Substitutions in a minibinder against a bacterial methyltransferase domain-containing protein

The target, a bacterial methyltransferase domain-containing protein, had this sequence: MFSIIMGTGAGMPTDYEKIYQGQRHALGEPTEAFVTFFDQYDQQNADVLDVGCGQGRDALFIARRGHHVVGVDRAATGISQLLEDAQAEGLRIDGIVADLRHFEPVGTYDVVIIDRTLHMLDADMRLDVLTRVCPCVCDDGFVLIADEKSNLAAMRAFFEADNHTWVTLKDKQGFLFLQKRTFPAPS

The starting design, a 65-residue minibinder, had this sequence: MKKRKKRVVAKKNPETGVYTAVIRLKGYLVIFQLLPEEFPEAPEIFDIPLFIEDGEFIAEYEVEE

Predicted complex (target, then binder):
Amino acid sequence: MFSIIMGTGAGMPTDYEKIYQGQRHALGEPTEAFVTFFDQYDQQNADVLDVGCGQGRDALFIARRGHHVVGVDRAATGISQLLEDAQAEGLRIDGIVADLRHFEPVGTYDVVIIDRTLHMLDADMRLDVLTRVCPCVCDDGFVLIADEKSNLAAMRAFFEADNHTWVTLKDKQGFLFLQKRTFPAPS
Amino acid sequence: MKKRKKRVVAKKNPETGVYTAVIRLKGYLVIFQLLPEEFPEAPEIFDIPLFIEDGEFIAEYEVEE
């Protein structure tokens, strides 16, 4: 029934329409370093916060492993699509529609992931997000960050100055993975 | 199937001015954390209007029983 009508013989959808459709249908692969982490992670039914989750490239993978994921993003469309996909698969995902500049974390988490979310913020705001998110990480919990190498230097300094001890598990090639330890180190 | 309206009063954080509404939908939670200037965009996509009534921010939405 439908026929494709070519305009002047060179007409194509606008760049925005192609990008929008491609983003909707071409959900990318989860970040490999996160996949590797969760493949080695032996806790079942963990609570995971995905800060800046978008349409759930990482969140869907993590929930398929049996974890409960809370995804945070300012784009209500992305959250709606993530929750629809999760419901279709019977996955445990909840959503928070919030701008990270004023996001107020809810609950506590075994793992927090931040996958290329903070680069859209200025340097002070990136540290503000970490200030608000890191207290919600459980004892012995994890923070997994992927970002540009230039941004990670300040984040590394943030964790070094924190009053909790953070043990670095990975710090290379745009990845900064840390575990929260509550061990006091007397003398 | 009968539809029922639910009503949630968004709570304001007096230090930040951010309003929080916790919405329980079929099989999941959606939490909105919005400043007033952000209200129309987010709730419209979920078909959950936010509006002002008697100086309070209200979310109303329908659920099927």
């Amino acid at each position: 029934m439908f026929s494709i009508i070519m305009g002047t013989g060179a007409g194509m959808p606008t760049d925005y329409e192609k990008i929008y459709q491609g983003q909707r249908h071409a959900l990318g692969e989860p970040t490999e370093a996160f996949v590797t982490f969760f493949d080695q992670y032996d806790q079942q039914n963990a609570d995971v916060l995905d800060v800046g989750c978008g349409q759930g490239r990482d969140a869907l993978f993590i929930a398929r492993r049996g974890h409960h994921v809370v995804g945070v993003d300012r784009a209500a469309t992305g959250i709606s699509q993530l929750l629809e996909d999760a419901q279709a698969e019977g996955l445990r995902i909840d959503g928070i529609v919030a701008d990270l500049r004023h996001f107020e974390p809810v609950g506590t988490y075994d793992v927090v992931i931040i996958d290329r979310t903070l680069h859209m913020l200025d340097a002070d705001m990136r540290l503000d997000v970490l200030t608000r998110v890191c207290p919600c990480v459980c004892d012995d919990g994890f923070v997994l960050i992927a970002d540009e190498k230039s941004n990670l230097a300040a984040m590394r300094a943030f964790f070094e100055a924190d009053n909790h001890t953070w043990v670095t598990l990975k710090d290379k090639q745009g990845f900064l993975f840390l575990q929260k330890r509550t061990f006091p180190a007397p003398s | 199937m009968k539809k029922r309206k639910k009503r949630v009063v968004a709570k304001k954080n007096p230090e930040t001015g951010v309003y929080t509404a916790v919405i329980r939908l079929k099989g999941y939670l959606v939490i909105f954390q919005l400043l007033p200037e952000e209200f129309p965009e987010a709730p419209e996509i979920f078909d959950i209007p936010l509006f002002i009534e008697d100086g309070e921010f209200i979310a109303e939405y329908e659920v099927e029983e």

The site centred on the target strand running from I93 to A98. The binder's third strand paired with it through backbone hydrogen bonds from L29, I31 and Q33 to target G95 and V97. On one side, binder Y28, I45 and F46 lay against the helical surface formed by A76, I79, S80, L83 and Q87. On the other, binder N13, T16, V18, L35 and E38 met the target loop bearing H102 and E104.

All structures and binding changes described here were computed, not measured. Each step was made from the best design so far, called the parent sequence, and compared with it.

Step 1. Due to T16H, the predicted interaction was undermined. In its binder loop, T16 had formed a hydrogen bond with target E104. Histidine kept that bond and added packing against E104, but the binder shifted and N13 lost its own hydrogen bond to the same glutamate. The larger ring may have gained contact at its neighbour's expense. The parent sequence was retained.

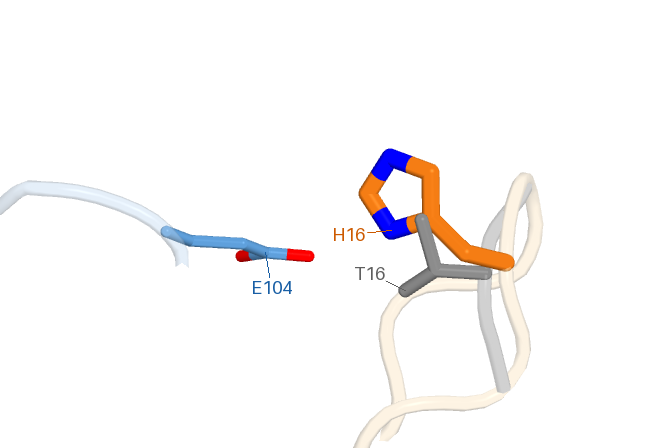
T16H beside target E104, with the old side chain in gray, the new one in orange and target residues in blue. Here and below, any dashes link polar atoms that lie close in one sampled model; the text counts only contacts that most of the models share.

Step 2. The triple substitution Q33L/E38D/F46I was classed as strongly affinity-reducing in the prediction, and was discarded. No reliable bound arrangement emerged, so only the old contacts could be examined. Binder Q33 had lain against target I96, A98 and E104 while hydrogen bonding to the E104 backbone, which a leucine side chain cannot do. Loop residue E38 had bonded to target H102, and F46, on the fourth strand, had covered I79, S80 and L83. Shortening those side chains may have added to the loss, but the three effects could not be separated.

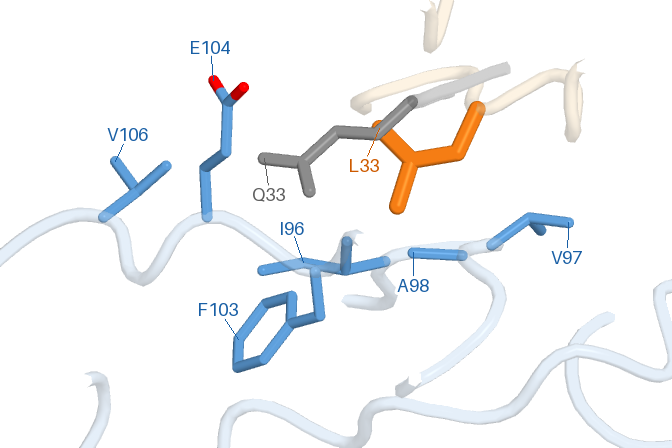
Q33L, laid onto the earlier design's pose, among target I96, V97, A98, F103, E104 and V106.

Step 3. With Q33F/E38S present, the binder's hold on the target was predicted to loosen greatly. The complex again could not be modelled with confidence. Phenylalanine offered bulk but no polar group for the target E104 backbone, and serine was probably too short to reach H102. Binder F46 was intact this time, so changing positions 33 and 38 together was enough for a large loss. The variant was dropped.

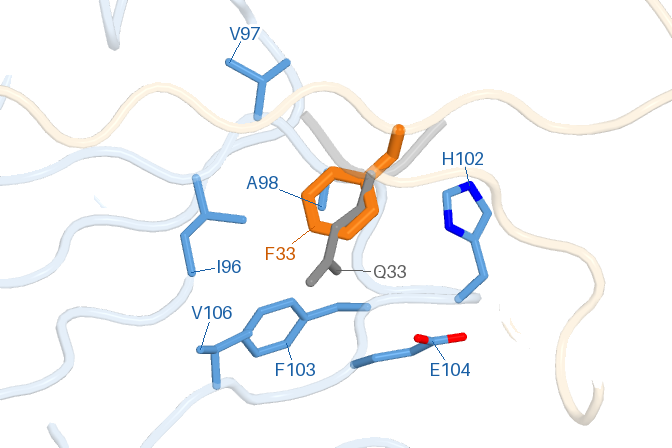
Q33F, superimposed on the earlier design's pose, near target I96, A98, H102 and E104.

Step 4. Variant I31H/F32L/Q33A behaved in the model as a severely compromised binder and was rejected. Its position on the target was left uncertain. All three substitutions fell in the pairing strand, where I31 had rested on target I96 and F32 on V97. Backbone bonds do not require particular side chains, but a polar ring at 31, a smaller group at 32 and a mere methyl at 33 plausibly removed much of the packing that supported them.

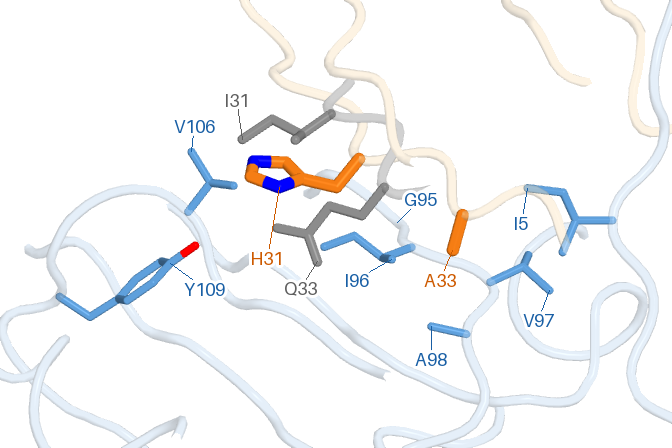
I31H and Q33A opposite target G95, I96, V97, A98 and V106.

Step 5. For the binder in complex with the target, Y28H was predicted to be an affinity-enhancing change. At the start of the pairing strand, tyrosine had touched target L83 and Q87. Histidine kept those contacts, added A86 and formed a hydrogen bond to the backbone of I93. Its compact ring, with nitrogens able to donate or accept hydrogen bonds, apparently suited this junction of helix and strand. Nearby, binder I45 took over I79 and S80 from F46, and P43 reached A76. The Y28H variant became the parent sequence.

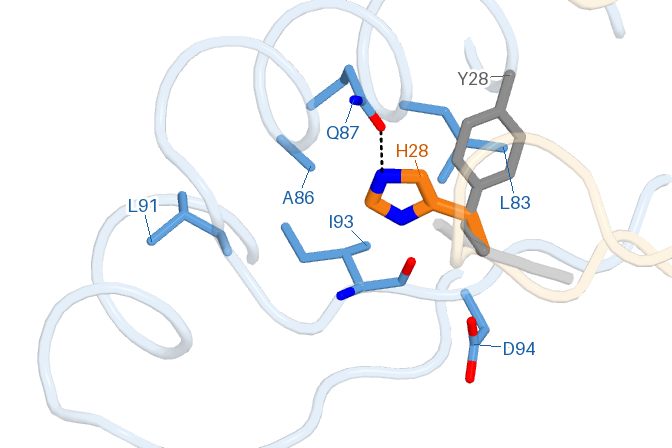
Y28H among target L83, A86, Q87, L91, I93 and D94.

Step 6. The calculation suggested that L25R/K26G/L29K would render the binder less potent than the parent sequence, which was kept. Position 25, on the second strand, made no lasting target contact as either residue. Glycine at loop position 26 gave up most of the lysine's contact with target Q87, while K29 reproduced the contacts of leucine with D94 and G95. Farther away, binder N13 lost its bond to E104, V18 left H102 and P43 left A76. These distant losses may have mattered, but could not be traced to any one substitution.

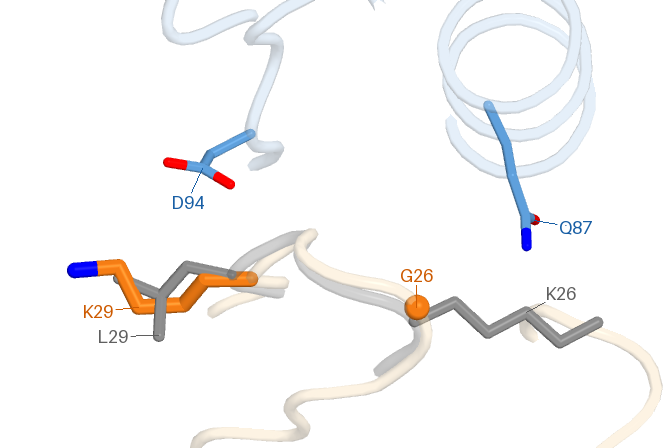
L29K and K26G with target D94 and Q87.

Step 7. Owing to R24K/H28K/L29P, the modelled interaction was weakened, and the variant was set aside. Position 24, on the second strand, stayed clear of the target. Binder K28 retained only L83, losing A86, Q87 and the bond to the I93 backbone. P29 lost the contacts with D94 and G95, as might be expected of a residue that lacks a backbone amide hydrogen and fits poorly within a strand. The binder moved, and new contacts with target I79, S80 and E104 evidently did not compensate.

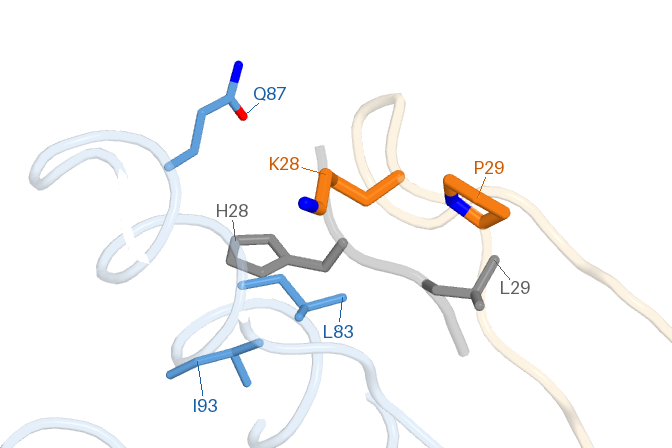
H28K and L29P near target L83, Q87 and I93, with the old binder laid onto the new pose.

Step 8. The single substitution L29M was classed as affinity-neutral by prediction. Like leucine, methionine lay against target D94, hydrogen bonded to it through the backbone and paired with G95. This suggested that position 29 contributed largely through its main chain and could accept another flexible side chain. The parent sequence stood.

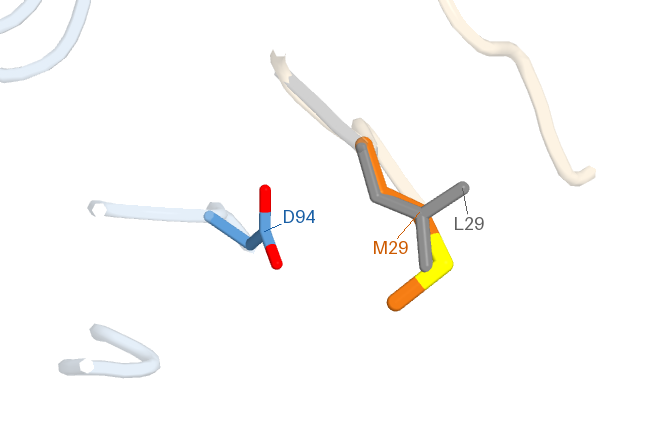
L29M beside target D94.

Step 9. Once N13F/F32N was present, the binder's grip was expected to slacken sharply, and the variant was not kept. No trustworthy complex was obtained. The pair reversed the chemistry at both positions. On the first strand, phenylalanine could not replace the hydrogen bond from N13 to target E104. On the third, a small polar asparagine replaced the ring that had covered the hydrophobic V97. Either mismatch could have been responsible.

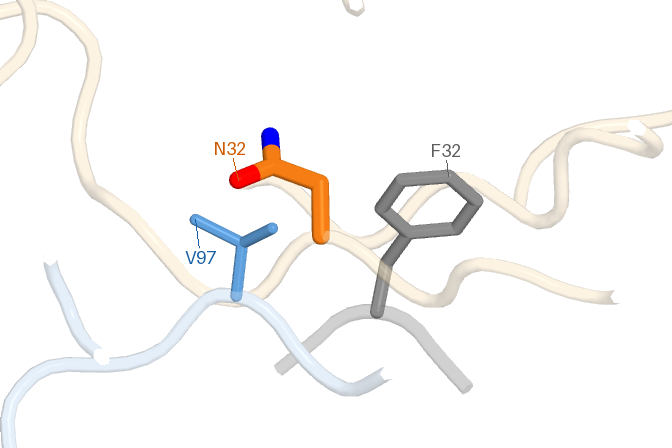
F32N next to target V97.

Step 10. Variant L29K/Q33H/P43E behaved as a weaker binder in the computation, leaving the parent sequence in place. K29 preserved the contacts with target D94 and G95. H33 still paired with V97, but it lay against A98 and F103 and bonded to the H102 backbone, abandoning I96 and E104. Binder N13 and T16 also lost their bonds to E104, and loop residue 43 no longer touched A76. Although binder L34 and F46 gained some packing, the loss of bonding around E104 offered a plausible explanation.

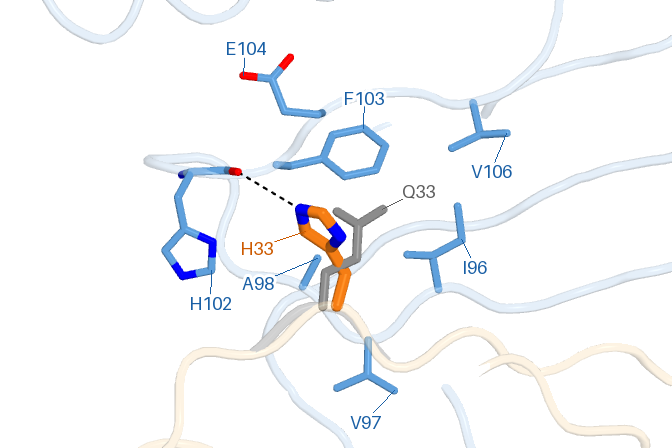
Q33H among target I96, V97, A98, H102, F103 and E104.

Step 11. In the modelled complex, I31F/P43K was an affinity-neutral change and was not carried forward. F31 kept the backbone bonds to target G95 and V97 and the packing on I96 and V106, so this position apparently had room for a larger hydrophobic group. K43 lost target A76, but binder F46 picked up A76 and I79, and L34 settled on V97. The hydrogen bonds from T16 to E104 and from E38 to H102 disappeared, suggesting that neither was indispensable.

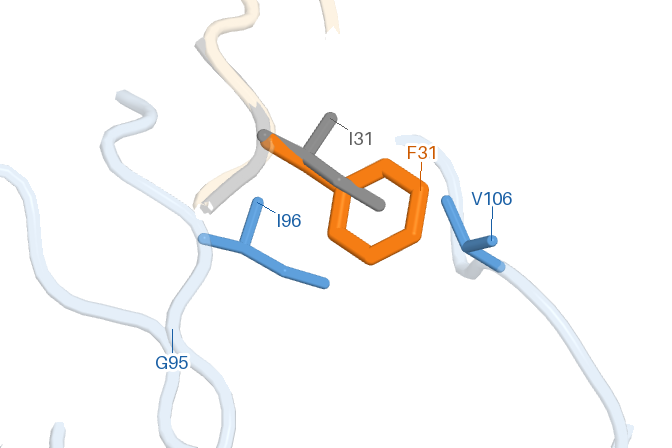
I31F against target G95, I96 and V106.

Step 12. L34R appeared, on prediction, to make the binder less potent than the parent sequence, and it was discarded. At the end of the pairing strand, leucine had only grazed target V97 and H102, and arginine grazed V97 alone. So small a difference in contacts did not explain the result, although a charged group may have been unwelcome beside the valine.

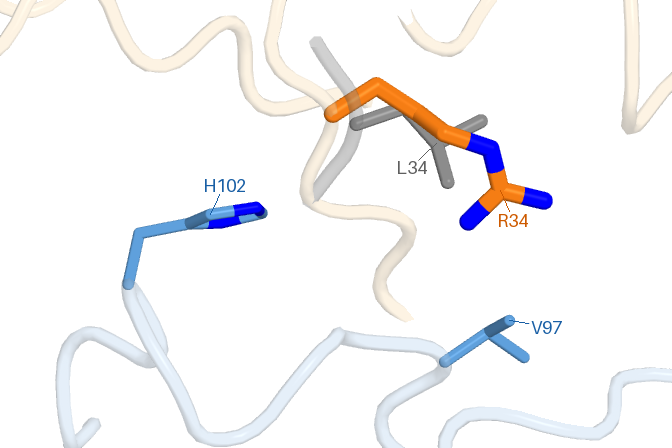
L34R near target V97 and H102.

Step 13. As a result of L29K/P49A, the predicted interaction was reinforced. K29 made the same contacts with target D94 and G95 as leucine, and position 49, on the fourth strand, made no persistent contact before or after, so the contacts left the gain unexplained. Lysine might have complemented the negative charge of D94, and removing a proline might have regularised the fourth strand. However, L29K had also been part of the poorer variants in steps 6 and 10, and neither substitution was tested alone. Both joined Y28H in the parent sequence.

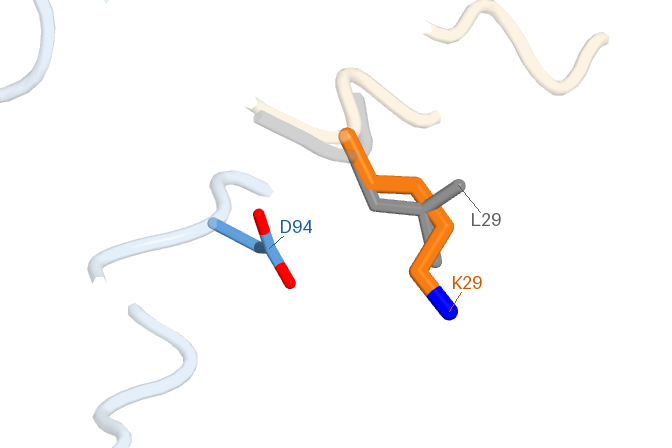
L29K beside target D94, with the old binder superimposed on the new pose.

Step 14. The computed effect of I31S/E38S/I52W was affinity-reducing, and the parent sequence was unchanged. S31 maintained the strand pairing and still touched target I96, though serine offers much less hydrophobic surface than isoleucine or phenylalanine. S38 lost the bond to H102 along with the glutamate's unfavourable proximity to D99. W52, on the fourth strand, only brushed target M1 and F2. The binder shifted, with V18 moving from H102 to E104. Thinner packing at 31 was one possible cause among these changes.

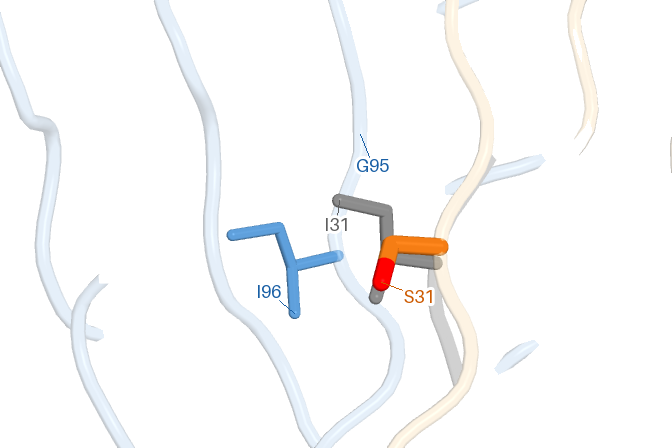
I31S opposite target G95 and I96.

Step 15. With L25R/K26G/F39V in place, the binder's hold was predicted to tighten. Neither position 25 nor loop position 39 made sustained target contact before or after, and G26 kept only a faint contact with Q87. The binder nevertheless repositioned. T16 and V18 now lay against target E104, and E38 gave up its bond to H102, moved away from the like-charged D99 and settled on M6. Relief of that repulsion may have helped. L25R and K26G had been part of the poorer variant in step 6, so the gain could have depended on F39V or on the P49A background. All three substitutions entered the parent sequence.

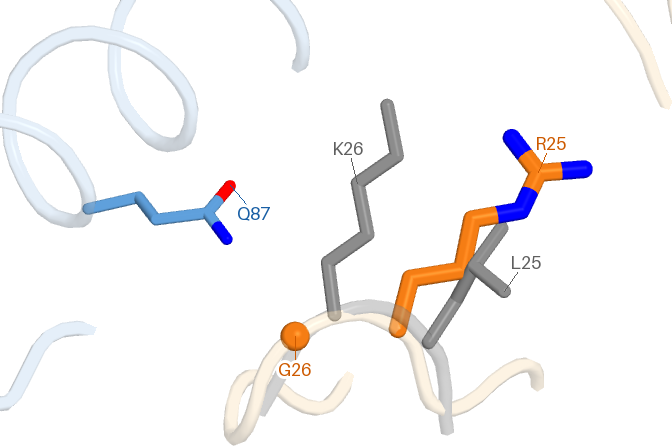
K26G and L25R with target Q87.

Step 16. Variant G26K/H28Y/K29P behaved as a greatly impaired binder in the model and was rejected. Binder K26 gained a backbone hydrogen bond to target Q87, and R25 bonded to S80. However, Y28 touched only Q87, losing L83, A86 and the I93 backbone, while P29 lost D94 and barely reached G95. As in step 7, removing H28 and placing proline at 29 seemed to unfasten this end of the strand pair.

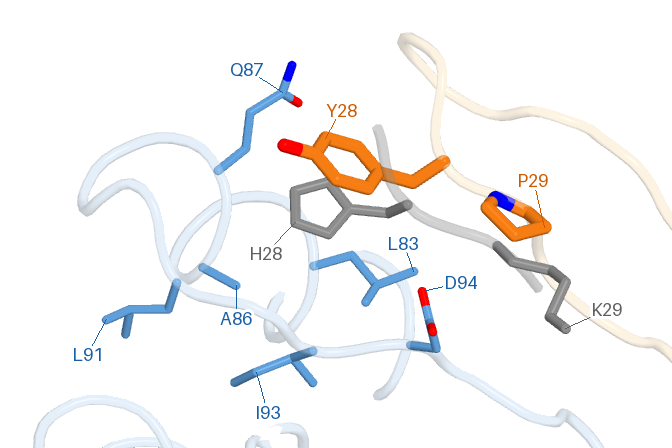
H28Y and K29P among target L83, A86, Q87, L91, I93 and D94.

The best design was that of step 15, carrying L25R/K26G/Y28H/L29K/F39V/P49A. Its interface was modelled with confidence, and it was predicted to bind far better than the starting design. Its sequence was: MKKRKKRVVAKKNPETGVYTAVIRRGGHKVIFQLLPEEVPEAPEIFDIALFIEDGEFIAEYEVEE

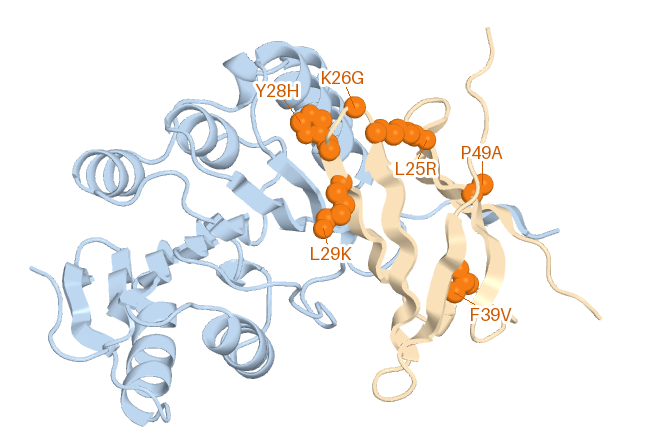
The whole final complex, with the target in pale blue, the binder in pale orange and the side chains that differ from the start as orange spheres.

The predictions favoured a binder that paired a regular strand with target D94 to V97, using positions 29, 31 and 33. Histidine was preferred at 28, where it fitted against L83, A86 and Q87 and bonded to the I93 backbone. Position 29 accepted leucine, methionine or lysine, while both proline variants fared poorly. Hydrophobic side chains at 31 and 32 suited target I96, V106 and V97, and leucine did better than arginine at 34. Around target E104, the favoured designs kept the polar N13, T16 and Q33. Every variant that replaced Q33 or F32 scored lower in predicted binding, although always alongside other substitutions.

The final model also paired the binder's fifth strand, through F57, A59 and Y61, with target M6, I4 and F2. This second strand pairing was absent from the starting interface, and those binder residues were never varied. Overall, the predictions favoured preserving backbone pairing and the hydrogen bonds to E104, and avoiding proline in the pairing strand, polar groups over its hydrophobic contacts and, more tentatively, an acidic side chain close to target D99.